# Substitutions at an antibody interface with a sulfur carrier protein

The target is the molybdopterin synthase sulfur carrier subunit from unclassified Theionarchaea.

Target sequence: MKVKFLGWIASLAGRREMDVAVETPVQLKEILPFSLRERNIIVIVNNKPGSEETVVKDNDHVTLMPVISGG

Starting antibody Fv, numbered sequentially along each chain: VH: QVQLVQSGAEVKKPGASVKVSCKAFGYSLTSHGTHWVRQAPGQGLEWVGWISPVFGNTRYAQKFQGRVTMTRDTSISTAYMELSRLRSDDTAVYYCARFGDGTPGSGFAYWGQGTMVTVSS VL: DIQMTQSPSSVSASVGDRVTIACQASQSVEDYLNWYQQRPGKAPQLLIYKGSNLQSGVPSRFSGSGSGTDFTLTINSLQPEDFATYYCQQTYGLPFTFGGGTKLEIK

Here is the predicted structure of the unmutated complex.
């Protein structure tokens, strides 16, 4: 699974992108380093809206991007 | 030449804790998840939990939630399972296991030899 | 949690016999279904992964079929070393769950 970390999320993850092995279908929260719900992060899985509960497989593409807002 | 080598058998009293180790040879613990499976004498196989490959996230089967902790030390290629507040029905052989190489969903191709944990008063 | 129901719980058979073992999941596991052989005092050994794929080093007399909820392990010509306990396992969703086992005994 390829993961891209945009904006300040790249600093939190320590890099802008990486490959994460997905050996069996799992919810994204099982294999990522931080809770997405508490950090106002937008999840995109295969160019579609997702969440930390989205089930991912090894060939999926995930982008994590910040909510950019005044509030 | 992937191999998983576990710590030796343990005898414990009710209320104690046990920590089982699983040393991995031939691969990095960050490239594959480590799973723990137990088997009580004469019984079937039961998944206890896992630690994920890259970031070390853990998930435990509900019946062990709050009593089990899975950790690893990647510098010595060793995974650990600690079970606390032991009771007699925790008597079992505890295995570490890893998925096979290549295709996702390859099953547990590699198993440790097992660690017998006996809990008796 | 996904329950795995395995049948029969035991079977008696002779060398040369054909044996089938069934495994049923409480919901679809797609093809994320594995079969293991376990001899007394030994760790389980992977036979079949992802429904029907033969693990490297496993004799061709073993085969797996099925998808979704209903799966079968077949041993086409039993050998003396095949008398063991067999387990199915789903890896479609956490927690992973095993069938209750099938003990294959010599008649």

Nothing here is measured in the laboratory: structures and outcomes alike are computational predictions.

## CDR-H2 and the target surface beside it

What happens when the starting design takes heavy W50V/R59Y?

By the model, it becomes much less likely to bind. In the starting design, heavy Trp50 rests against target Ile31, and heavy Arg59 forms a salt bridge with target Glu30. The variant cannot be placed reliably, so its contacts are unknown. Valine offers far less hydrophobic surface than tryptophan, and tyrosine lacks arginine's charge, but this step does not separate their effects. The starting design remains the current lead.

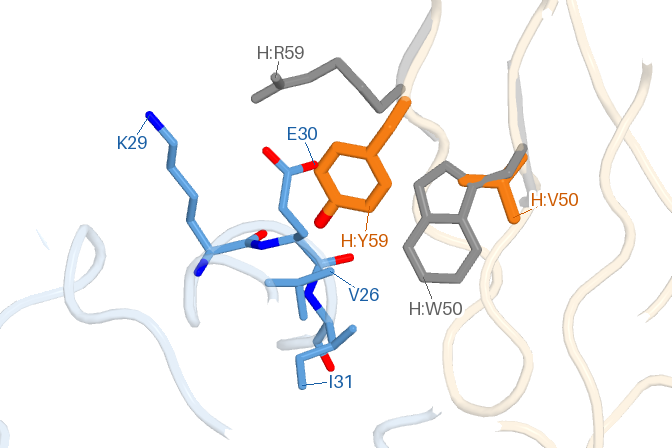
Heavy W50V/R59Y is laid onto the earlier pose near target Val26, Lys29, Glu30 and Ile31, with old side chains gray, new ones orange and target residues blue. Dashes in these pictures mark polar contacts in a single prediction; the description keeps to bonds found in a majority of the models.

How does heavy P53W fare in the same loop?

The model rates it less likely to bind than the current lead. Heavy Pro53 only grazes target Ala21, whereas tryptophan lies against target Val20, Ala21, Val22 and Ile31. Meanwhile, heavy His32 and Gly33 lose their contacts with target Glu23, and heavy Trp50 leaves target Ile31. The bulky ring seems to gain its place by displacing more useful interactions, and it is not kept.

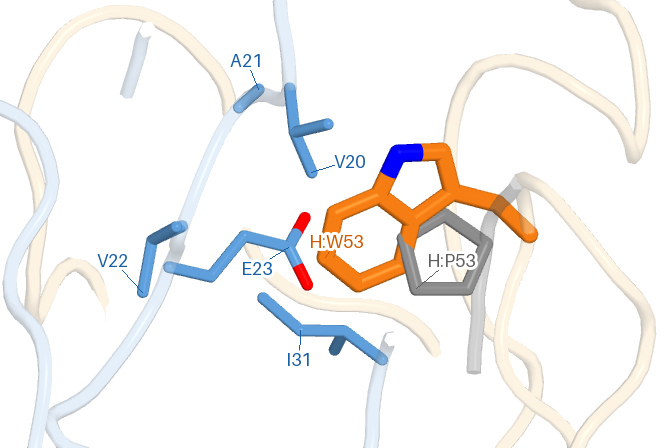
Heavy P53W is shown with target Val20, Ala21, Val22, Glu23 and Ile31.

## Along the target loop from Ala21 to Val26

What does light Y92L do in CDR-L3?

It leaves the design about as likely to bind, by the model. Tyrosine and leucine both merely brush target Thr24 and Pro25, which may explain the tolerance. Elsewhere, heavy Asn57 loses its hydrogen bond to the backbone of target Lys29, and light Glu30 loses its salt bridge with target Lys57, at no evident cost. The current lead is unchanged.

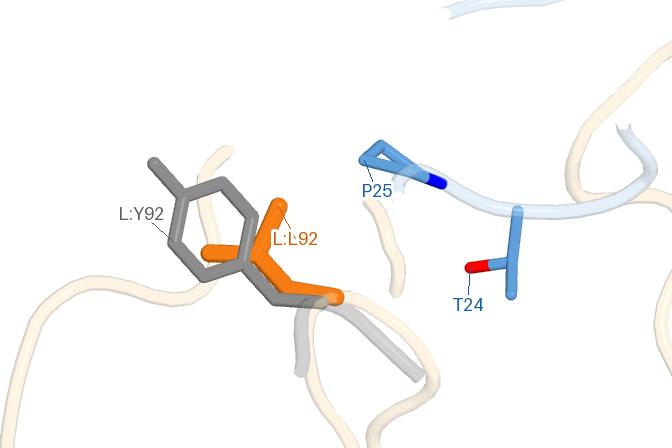
Light Y92L is shown beside target Thr24 and Pro25.

And light Y32I, in CDR-L1?

This variant is less likely to bind in the model and is set aside. Isoleucine touches target Pro25, as tyrosine does, but the salt bridge between light Glu30 and target Lys57 disappears. The previous step loses that bridge harmlessly, so shape is the likelier cause: a flat aromatic ring generally fits against proline better than a branched side chain.

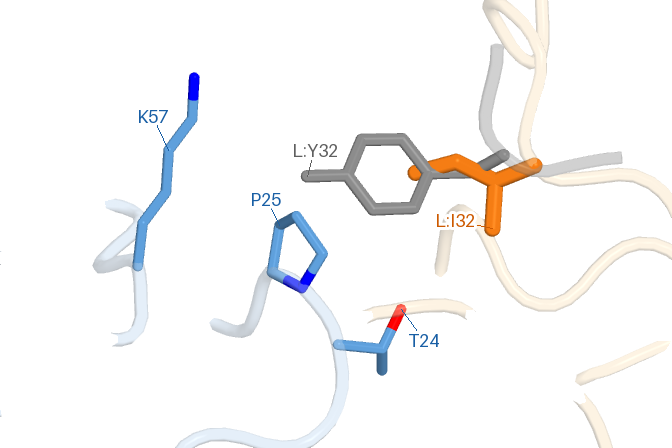
Light Y32I appears with target Thr24, Pro25 and Lys57.

What follows from heavy G33E in CDR-H1?

Predicted binding becomes far less likely, so glycine stays. The backbone of heavy Gly33 hydrogen-bonds to target Glu23, while the variant has no dependable pose. Glutamate would add bulk at a close approach and put a negative charge beside another, and either could account for the result.

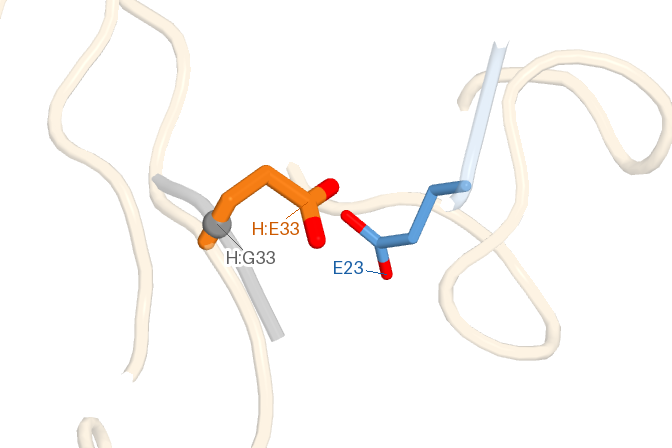
Heavy G33E is overlaid on the earlier pose next to target Glu23.

What about the nearby substitution heavy S31L?

The model finds binding about as likely as before. Heavy position 31 lies at the edge of the site, where serine and leucine alike hardly reach target Ala21. Heavy His32 trades packing for a hydrogen bond with target Glu23, and heavy Val54 loses touch with target Val20. The added hydrophobic surface apparently has little to rest on, and the substitution is not carried forward.

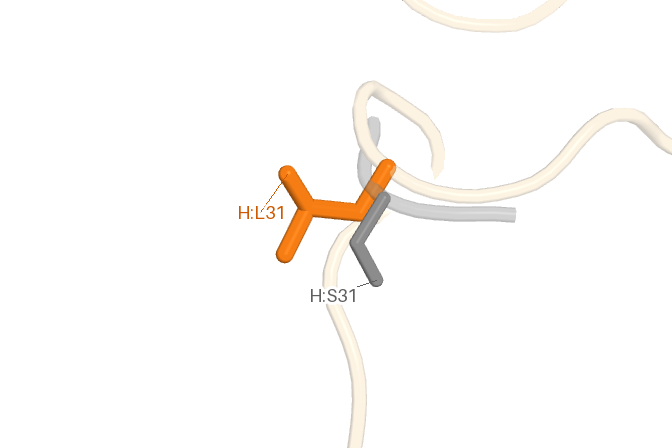
Heavy S31L is shown with no target residue near enough to draw.

How does the design respond to light Y32S?

It is much less likely to bind, according to the model, and the current lead stands. Light Tyr32 lies against target Pro25, but with serine no trustworthy arrangement emerges. Together with the isoleucine result, this suggests that the position needs a broad surface, which isoleucine partly supplies and small, polar serine cannot.

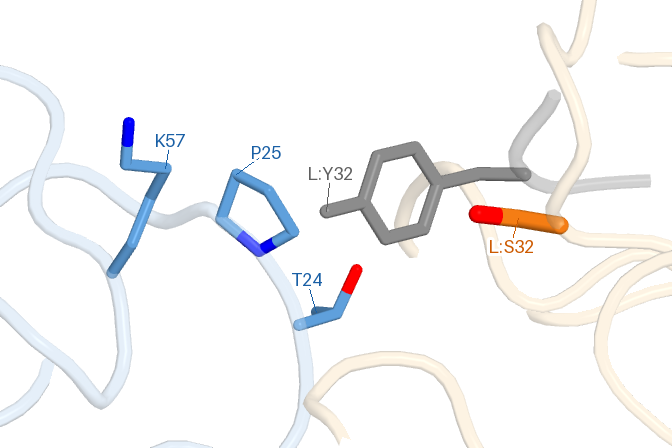
Light Y32S is drawn with target Thr24, Pro25 and Lys57.

What is the effect of light F96Y in CDR-L3?

Binding is less likely in the model. Either ring sits against target Thr24, but with tyrosine, heavy Trp50 and Asn57 come away from target Ile31, and heavy Asn57 gains a hydrogen bond to the backbone of target Glu30. The added hydroxyl may shift the target enough to loosen its packing against the heavy chain. Phenylalanine is retained.

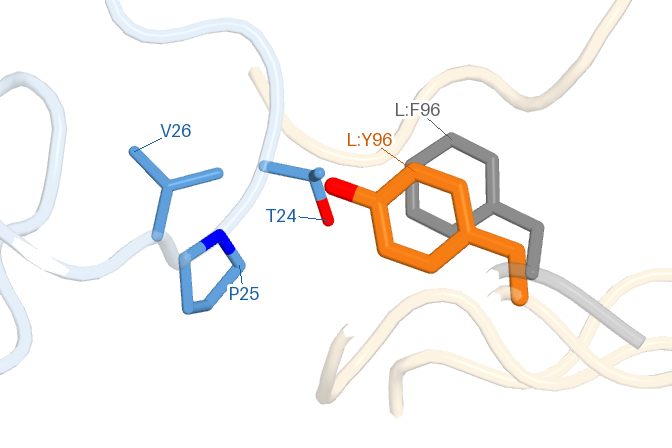
Light F96Y is shown near target Thr24, Pro25 and Val26.

What comes of light Y32I/L94H?

The pair is far less likely to bind, by the model, and is dropped. In the current lead, light Tyr32 meets target Pro25, and light Leu94 lies against target Val26 and Glu30. The variant's placement is too uncertain to assign contacts. It fares worse than light Y32I alone, so histidine may add a penalty in this setting.

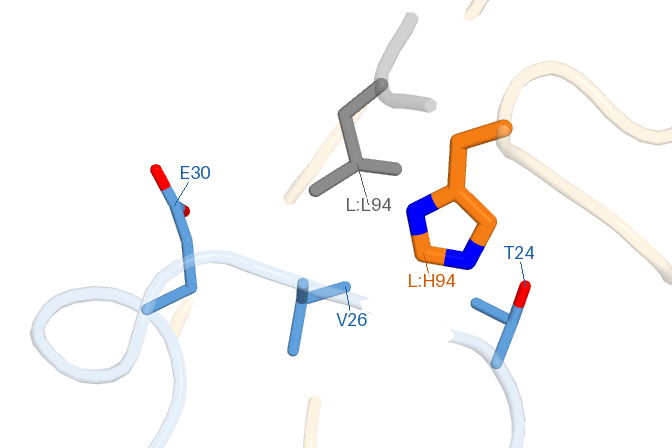
The light L94H substitution is shown with target Thr24, Val26 and Glu30.

## Around target Glu30

What does heavy N57I change in CDR-H2?

The design becomes more likely to bind, by the model. Heavy Asn57 hydrogen-bonds to the backbone of target Lys29 and Leu32 and touches target Glu30 and Ile31. Isoleucine gives up those bonds but lies along target Glu30, Ile31, Leu32 and Pro33. Heavy Pro53 also settles against target Ala21, and heavy Phe55 reaches target Leu36. This largely hydrophobic patch seems to suit a nonpolar side chain better than an amide. The variant becomes the current lead.

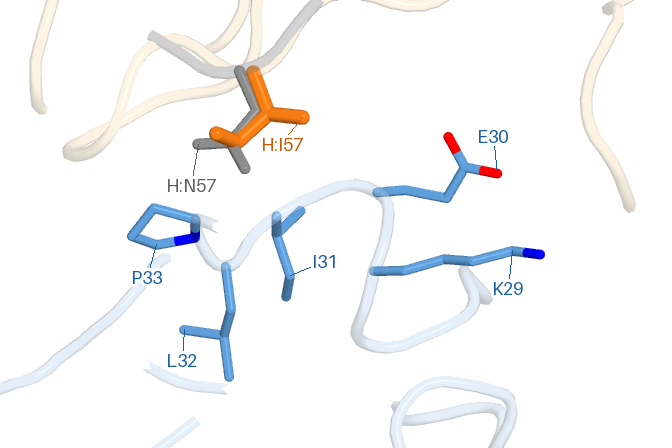
Heavy N57I is shown along target Lys29 through Pro33.

With heavy Ile57 in place, how does heavy R59Y/light L94H fare?

The model judges it more likely to bind than the current lead, and both substitutions are carried forward. Heavy Tyr59 lacks arginine's salt bridge but still rests on target Glu30. Light His94 gives up leucine's contact with target Val26, keeps the one with target Glu30 and adds a hydrogen bond to it.

Elsewhere, heavy His35 gains a hydrogen bond to target Glu23, and light Tyr32 and Thr91 close against target Thr24. Heavy His32, Pro53 and Phe55 lose their packing with target Glu23, Ala21 and Leu36, respectively.

Histidine may take over from arginine as the glutamate's polar partner, though neither substitution can be credited alone. Each appears earlier in an unfavorable pair, so a poor combination does not rule out its members.

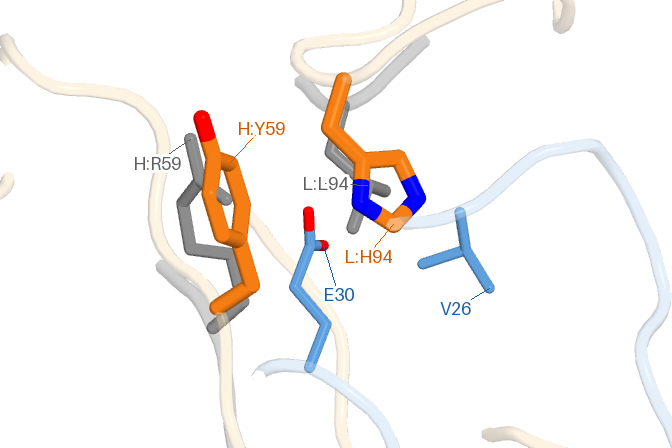
Heavy R59Y and light L94H appear with target Val26 and Glu30.

## CDR-H3, CDR-L3 and heavy position 59

What results from heavy Y59R/F99Y?

This step makes binding much less likely in the model, and neither change is kept. Arginine restores the salt bridge to target Glu30. In CDR-H3, heavy Phe99 touches target Glu23 and Thr24, but tyrosine keeps only the former. Light Tyr32 and Thr91 stop packing against target Thr24, although light Thr91 regains a backbone hydrogen bond to it, and light Tyr92 leaves target Pro25. Looser packing around this loop may outweigh the salt bridge, but either substitution could be responsible.

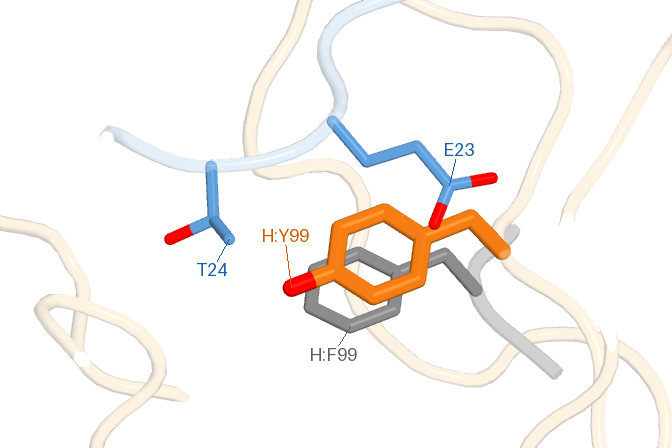
The heavy F99Y substitution is shown beside target Glu23 and Thr24.

How does heavy P104T/light H94I compare?

By the model, it is far less likely to bind than the current lead, which stays. In CDR-H3, heavy Pro104 rests on target Asp58, whereas threonine hydrogen-bonds to the backbone of target Val22 and Asp58 and touches target Val22, Thr24 and Pro25. Light Ile94 loses histidine's hold on target Glu30 and finds no lasting partner. Heavy Trp50, Phe55 and Ile57 also part from target Ile31, Leu32 and Pro33, respectively. The new contacts apparently fail to offset these losses, though each substitution's share is unknown.

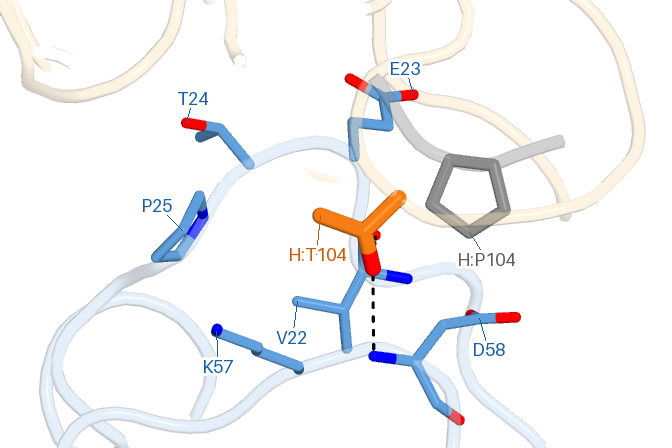
The heavy P104T substitution is shown with target Val22 through Pro25, Lys57 and Asp58.

What happens with heavy Y59E/light F96N?

The modelled likelihood of binding falls sharply, and the pair is discarded. Heavy Tyr59 and light Phe96 lie against target Glu30 and Thr24, respectively, while the variant yields no reliable complex. The new glutamate could repel target Glu30, and asparagine could leave a gap beside target Thr24, but this step isolates neither effect.

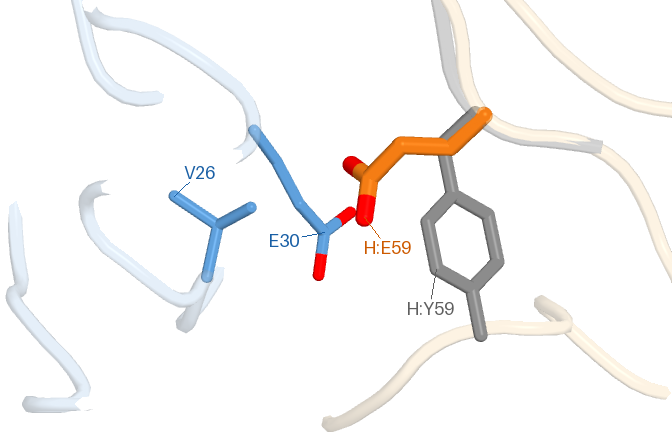
The heavy Y59E substitution is laid onto the earlier pose near target Val26 and Glu30.

What does light H94Y do on its own?

It leaves the design much less likely to bind, by the model, so histidine stays. Light His94 touches and hydrogen-bonds to target Glu30, whereas the tyrosine variant cannot be positioned with confidence. Tyrosine can also donate a hydrogen bond, so its greater size or different reach may be the obstacle.

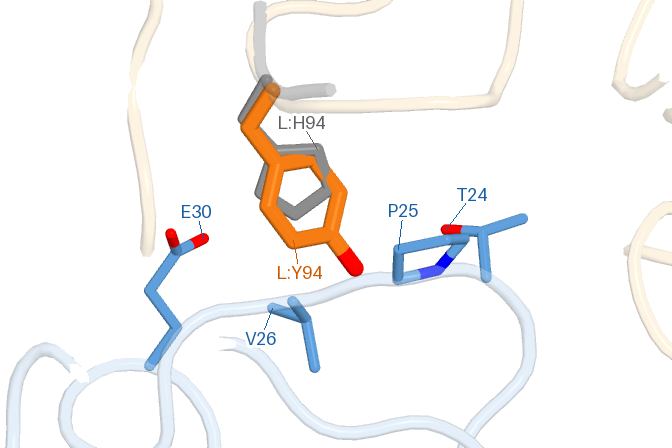
Light H94Y is overlaid on the earlier pose with target Thr24, Pro25, Val26 and Glu30.

## The interface as a whole

The best design overall carries heavy N57I/R59Y and light L94H. By the model, it is more likely to bind than the starting design, and its interface is predicted with moderate confidence.

Final sequence: VH: QVQLVQSGAEVKKPGASVKVSCKAFGYSLTSHGTHWVRQAPGQGLEWVGWISPVFGITYYAQKFQGRVTMTRDTSISTAYMELSRLRSDDTAVYYCARFGDGTPGSGFAYWGQGTMVTVSS VL: DIQMTQSPSSVSASVGDRVTIACQASQSVEDYLNWYQQRPGKAPQLLIYKGSNLQSGVPSRFSGSGSGTDFTLTINSLQPEDFATYYCQQTYGHPFTFGGGTKLEIK

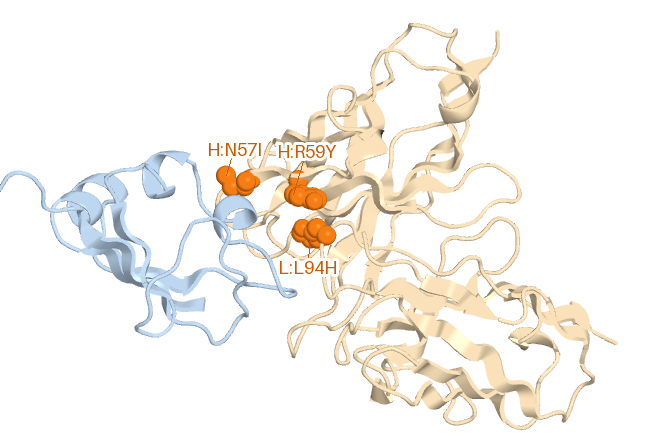
The whole final complex shows the target in pale blue, the binder in pale orange and the side chains that differ from the start as orange spheres.

What does this target want from a binder?

The predictions favor hydrophobic CDR-H2 side chains, with heavy Trp50, Phe55 and Ile57 covering target Ile31 through Pro33. At target Glu30, they favor heavy Tyr59 together with the compact hydrogen-bonding ring of light His94. Along target Glu23 through Pro25, they favor aromatic rings at light Tyr32 and Phe96, probably also at heavy Phe99, and glycine at heavy position 33, whose backbone meets target Glu23.

They weigh against acidic side chains facing the target's glutamates, tryptophan at heavy position 53, smaller nonaromatic residues at light position 32, and tyrosine at light position 94 or 96. Leucine at the edges, at heavy position 31 or light position 92, makes little difference in the starting design. Overall, the predictions favor preserving the packing around target Thr24 and Ile31 over adding contacts that disturb it.